The surface covered by the binder, on the Thoeris protein ThsB TIR-like domain-containing protein from Schaalia odontolytica, consisted of a helix with exposed aliphatic and acidic side chains and, beside it, a patch rich in aromatic residues.

Target sequence: MLTRAFVSFDYDHDLEIKVALLAQSELSDSPFAIADWSIKEASPTWKSEARRRIRQCDVVIVLCGRHAHTATGVAEELKMAQEEGIPYFLLAGYSTGDVTKPSTALLSDKLYEWTWDNLKILVGGSR

Starting design, a 93-residue minibinder: ESEFIKRIREKLKGKEDEDIAELVKEFFKLLREEVKKLRKNKEKISKEEFEEILKDALKILLEAIKDKGDDNFDIGDFVEDIKDILKDFEKLQ

In silico complex, binder last:
Amino acid sequence: MLTRAFVSFDYDHDLEIKVALLAQSELSDSPFAIADWSIKEASPTWKSEARRRIRQCDVVIVLCGRHAHTATGVAEELKMAQEEGIPYFLLAGYSTGDVTKPSTALLSDKLYEWTWDNLKILVGGSR
Amino acid sequence: ESEFIKRIREKLKGKEDEDIAELVKEFFKLLREEVKKLRKNKEKISKEEFEEILKDALKILLEAIKDKGDDNFDIGDFVEDIKDILKDFEKLQ
């Protein structure tokens, strides 16, 4: 049974890293499926819907671009994962440049390199 | 499966003995040609449809890299090229 992932990312800046992660999730040896994504538009109920999606997933993958520190939606979704006790990890969306962490990241939260080997290990629970 | 996806599969299979850098170079060459073709032909394709095509094409590239046994390739190395492709597509809007 595949691990069900919620992917949190910044729709305004990081669409390219979303598309790449989606492609990886569909590889023939993928140990995970993307069950849900960040909510792009803030409706009056977006927070309750995001929390519901996160609660139904086994892991939250936080894609971190260069503007993650100001991406309010990502920061809220990470906080929801923390509050719901859903495992999560932060993935660096670029190999160069200043990748940032969401404002709600813990001091202990590491920013991992985006390799297939790391993804397989992190989704499997080794953090 | 689109003619573009068939072309990507064929071209990358023809280069399966090349190193990863050559596979990636060919891949983005073909992507840029496809965006140029869409512009020339004034084809109406939604952003969501293009993202699906791009995802399918990326899957082919990533399977080819994986088949070479390199699970340590950092996807962040070519994400800027993906960003450039998406920007080029948005100019067609």

All structures were predicted, and every statement about binding rests on a computed assessment of their interfaces, not on measurement.

The binder's third helix lay along the target helix, placing L54 and L58 against target V19, and L62 against target A23, Q24 and L27. The following loop and fourth helix reached target Y94, W114 and W116. Each step altered the best design so far, the incumbent.

The first step, K47G+K66S, was predicted to be neutral. Binder K47 had only grazed target L15, but K66 had formed a salt bridge with target D29 and a hydrogen bond with S28. Serine kept neither, suggesting that these polar contacts contributed little. The starting design remained the incumbent.

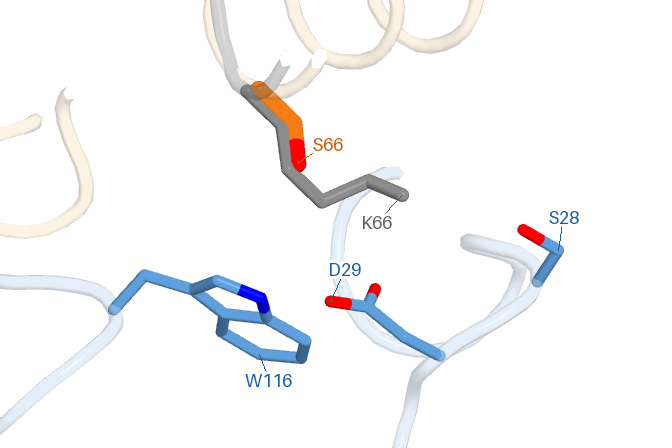
K66S beside target S28, D29 and W116, with the old side chain gray, the new one orange and target residues blue. Dashes in these pictures mark polar contacts in a single prediction; the description keeps to bonds found in a majority of the models.

L62E+V79Y was predicted to bind worse. Binder L62 had rested on the target helix and V79 on target E16, I17, Y94 and W114, whereas neither replacement held a steady contact and the binder adopted a different pose. Charge at one site or bulk at the other may have disrupted the packing.

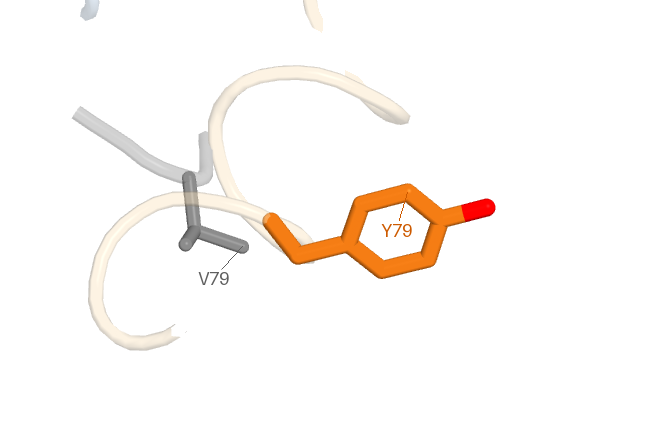
V79Y, with the old binder laid onto the new pose and no target residue near enough to draw.

With D74N+I75P, computed binding went up. Binder D74 had sat near the like charge of target E113, while the neutral asparagine lay against target W114. Proline also touched W114, although the backbone hydrogen bond made by I75 was lost. Relief of repulsion and a stiffer start to the fourth helix were both plausible causes. The pair was carried forward.

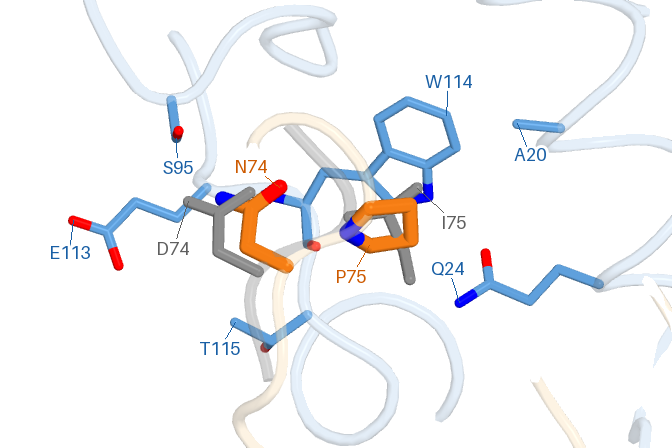
D74N+I75P among target A20, Q24, S95, E113, W114 and T115.

E51L+K66H+D71R was predicted to bind more tightly and became the incumbent. Leucine offered target L15 a nonpolar partner, and histidine traded the salt bridge with target D29 for packing against W116. Binder D71 had bonded to the backbone of target W116 and D117 and paired with K120, but lay close to the negative charge of D117; arginine instead formed a salt bridge with D117. The step did not separate these contributions.

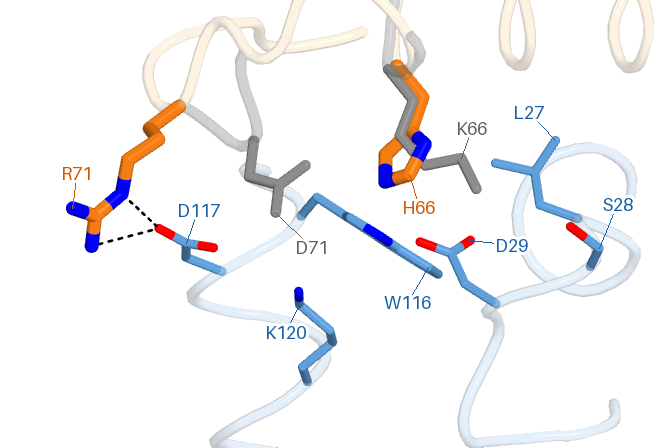
K66H+D71R with target D29, W116, D117 and K120.

L54F+K55S+E80R was expected to hurt greatly. Phenylalanine still met target V19, but serine gave up the packing of K55 along the target helix and its salt bridge with target E26. Binder E80 had paired with target R66, so arginine there turned an attraction into a probable repulsion.

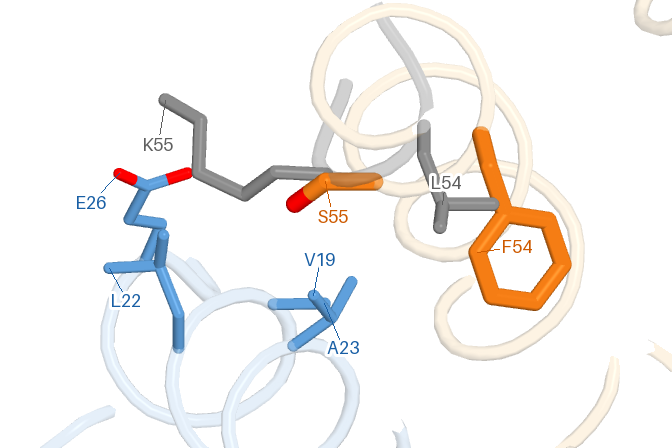
L54F+K55S against target V19, L22, A23 and E26.

Computed binding went down with K47E+F73T. Glutamate gained a hydrogen bond to target Y11, while threonine lost the light contacts of F73 with target W114, T115 and W116. Binder N74 and D77 also let go of target S95, hinting that the phenylalanine helped to position the loop.

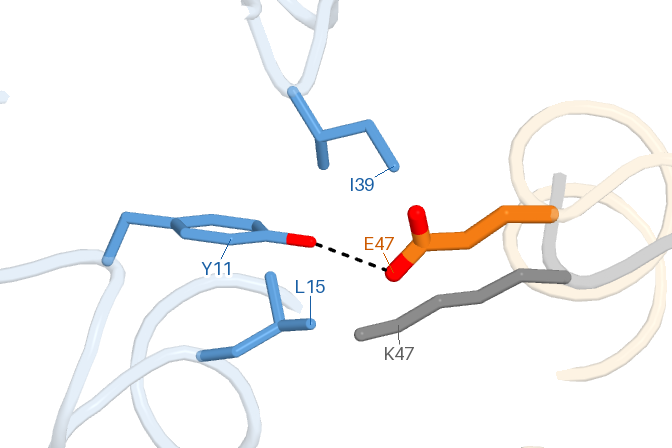
K47E near target Y11, L15 and I39.

E22D+H66P was predicted to be strongly deleterious. Binder position 22 had no steady target contact before or after. Proline removed the packing of H66 on target W116 and, lacking a backbone amide hydrogen, may have distorted the third helix.

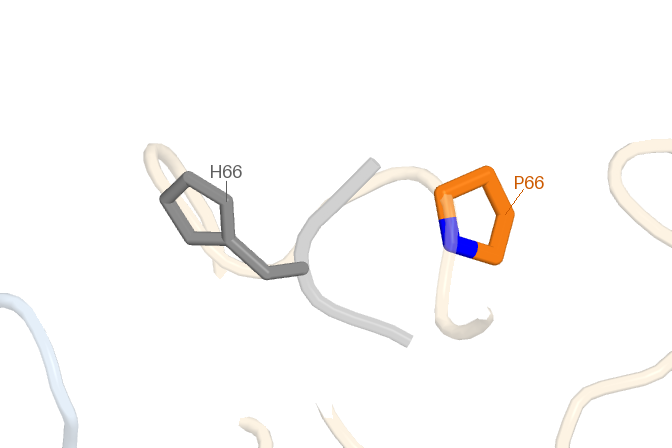
H66P, with the old binder laid onto the new pose and no target residue within drawing range.

The variant E52W+H66F+F73G was predicted to bind far more weakly. Tryptophan found a new contact with target W37, but F66 did not hold target W116, and binder R71 lost its salt bridge with target D117. Glycine may have loosened the loop, despite new hydrogen bonds from binder N72.

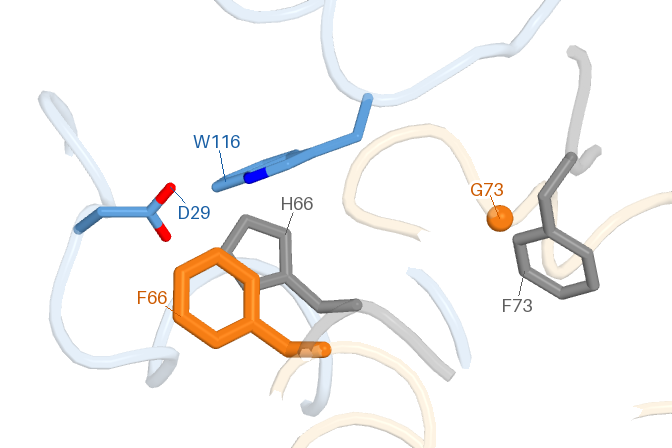
H66F+F73G with target D29 and W116.

R71K+G76S was expected to hurt. Lysine preserved the charge but not the salt bridge with target D117. Serine pressed against target Y94 and S95, which glycine had only brushed, and bonded to the S95 backbone, while binder N74 lost that neighbour. Added contacts thus did not guarantee a better prediction.

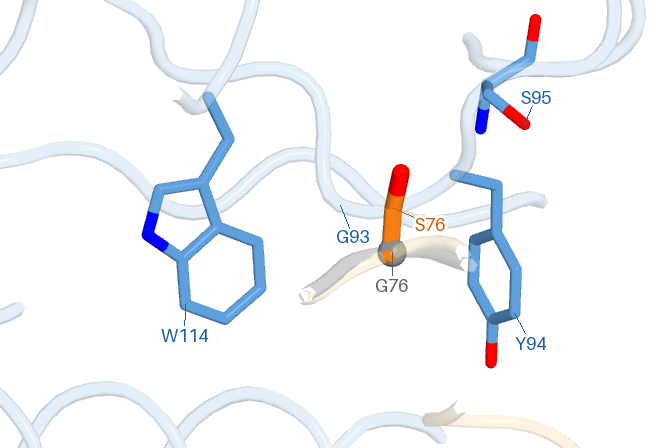
G76S beside target G93, Y94, S95 and W114.

L51I+V79A lowered computed binding. Isoleucine made only glancing contact with target L15. Alanine retained target Y94 but no longer reached E16, I17 or W114, and the adjacent binder E80 lost its salt bridge with target R66. Both changes appeared to thin the hydrophobic packing.

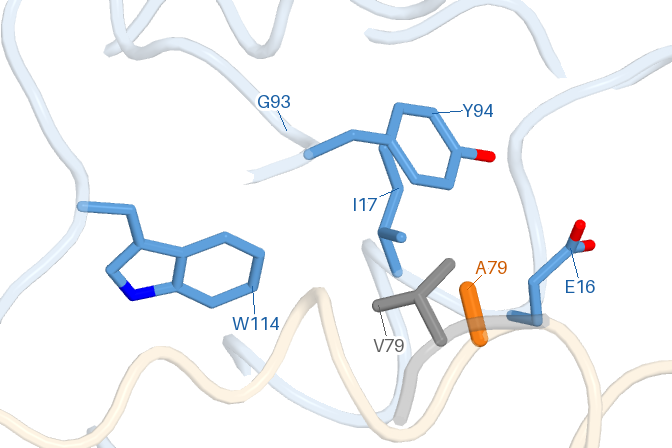
V79A among target E16, I17, Y94 and W114.

L62K+N72E+N74H was predicted to bind far worse. The variant could not be placed reliably on the target, so its contacts offered no explanation. Putting a charge where binder L62 had packed against the target helix was one possible cause.

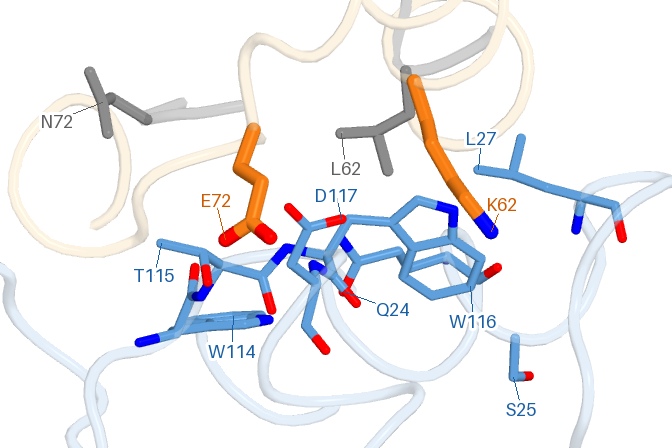
L62K+N72E, laid onto the earlier design's pose, with target Q24, L27, T115 and W116.

F73D+N74H was predicted to be deleterious. Aspartate made no steady target contact, and histidine lay on target T115 in place of S95 and W114. The salt bridge from binder R71 to target D117 also disappeared, consistent with a rearranged loop.

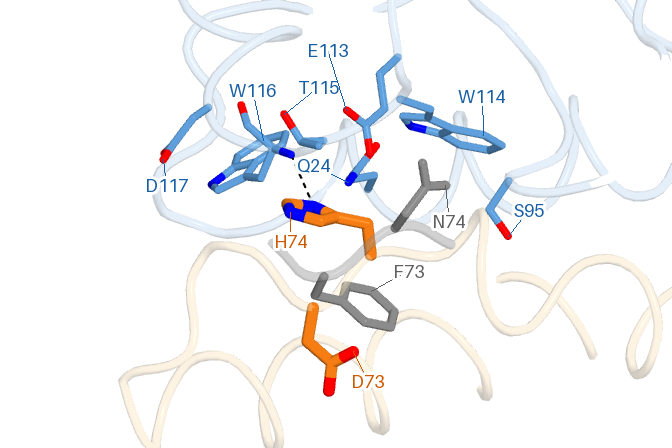
F73D+N74H near target S95, W114, T115 and D117.

R71D+K83G left computed binding about level, and the incumbent stayed. Aspartate recovered its original backbone hydrogen bonds and its pairing with target K120, while glycine gave up the salt bridge of K83 with target E16. Unless the changes offset each other, binder position 71 had two workable arrangements and K83 was dispensable.

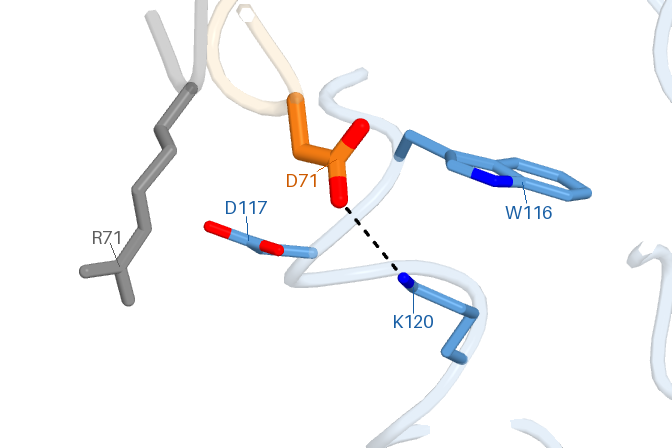
R71D with target W116, D117 and K120.

With L62T+K83S, computed binding fell steeply. Threonine kept target L27 but lost A23 and Q24, and serine touched target E16 without a salt bridge. Since losing binder K83 had been tolerated in the preceding step, suspicion fell mainly on position 62.

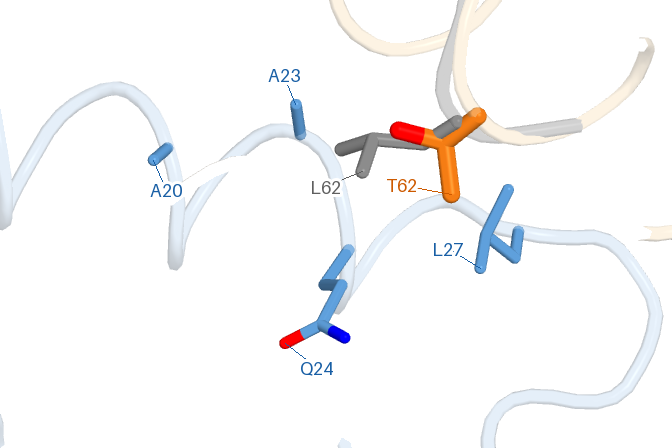
L62T against target A20, A23, Q24 and L27.

L62N+K83S was predicted to bind much more weakly than the incumbent. Asparagine touched target L27 and hydrogen-bonded to Q24, but lost A23, and serine behaved as before. A polar bond seemed a poor substitute for the nonpolar bulk of leucine.

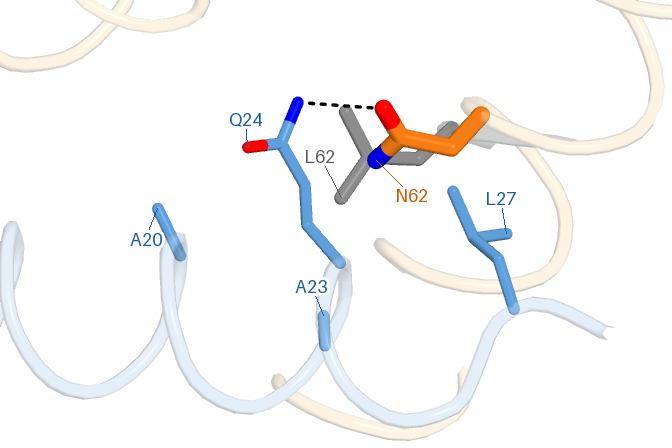
L62N against target A20, A23, Q24 and L27.

N74D+P75I was expected to hurt severely. This reversal of the third step returned a negative charge to the vicinity of target E113, and although isoleucine packed against target A20 and W114, binder V79 lost its contact with W114. The result supported the value of N74 and P75 as a pair without distinguishing between them.

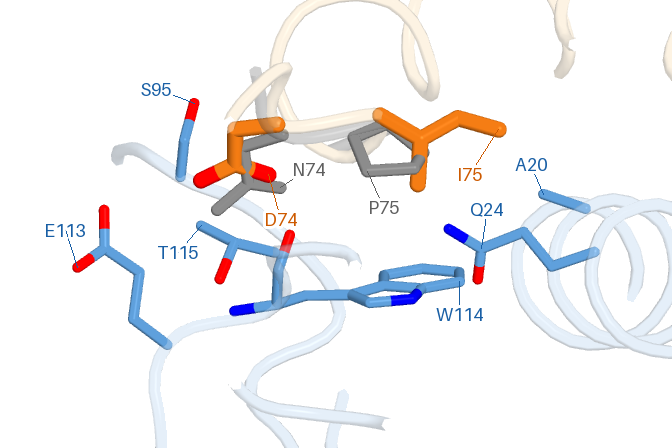
N74D+P75I among target A20, S95, E113 and W114.

H66F+L86Y sent computed binding sharply down. Phenylalanine touched target L27 as well as W116, and tyrosine touched target L15 as well as E16. However, binder V79 lost target W114 and binder E80 lost target Y94. The larger rings may have displaced the fourth helix, though the contacts did not clearly explain so large a fall.

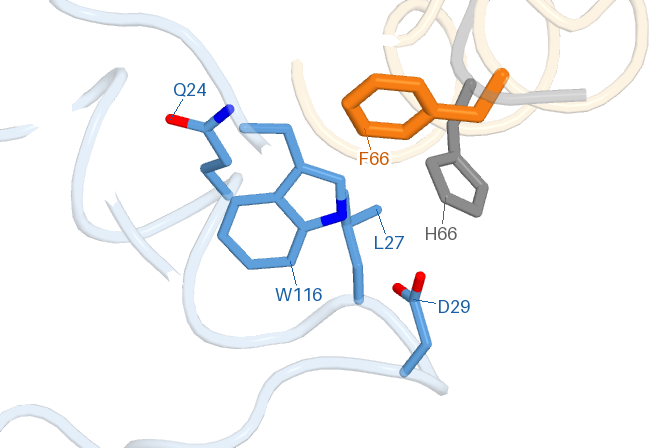
H66F with target Q24, L27, D29 and W116.

The best design overall was the incumbent established at the fourth step. It carried E51L+K66H+D71R+D74N+I75P and was predicted to bind far better than the starting design, with a confidently modelled interface.

Final sequence: ESEFIKRIREKLKGKEDEDIAELVKEFFKLLREEVKKLRKNKEKISKEEFLEILKDALKILLEAIHDKGDRNFNPGDFVEDIKDILKDFEKLQ

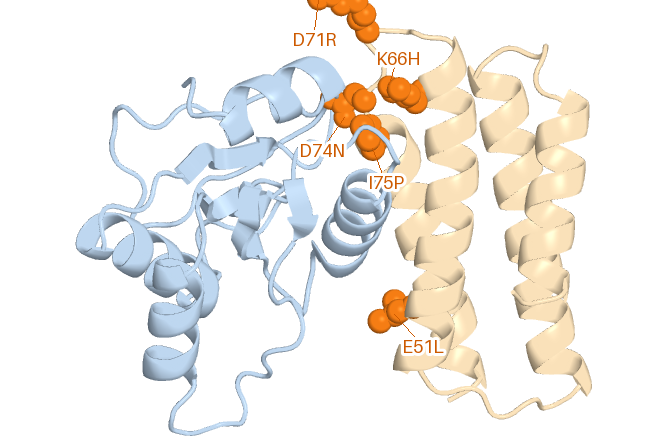
The final complex, with the target pale blue, the binder pale orange and side chains that differ from the start as orange spheres.

Taken together, the predictions favored aliphatic side chains along the target helix: binder L51 on target L15, L54 and L58 on target V19, and especially L62 on target A23, Q24 and L27. At the aromatic patch they favored the medium-sized V79 between target Y94 and W114, histidine at binder position 66 against target W116, and neutral N74 followed by P75 over target W114. Complementary charges accompanied this packing, with binder K55 facing target E26 and binder E80 facing target R66, whereas the salt bridges of binder R71 and K83 appeared replaceable.

The predictions disfavored variants with polar or charged residues at binder position 62, like charges beside target E113 or R66, alanine or tyrosine at binder position 79, proline or phenylalanine at binder position 66, or any tested replacement of binder F73, despite its slight contact with the target. Because the changes always came in groups, these preferences for individual positions remained inferences.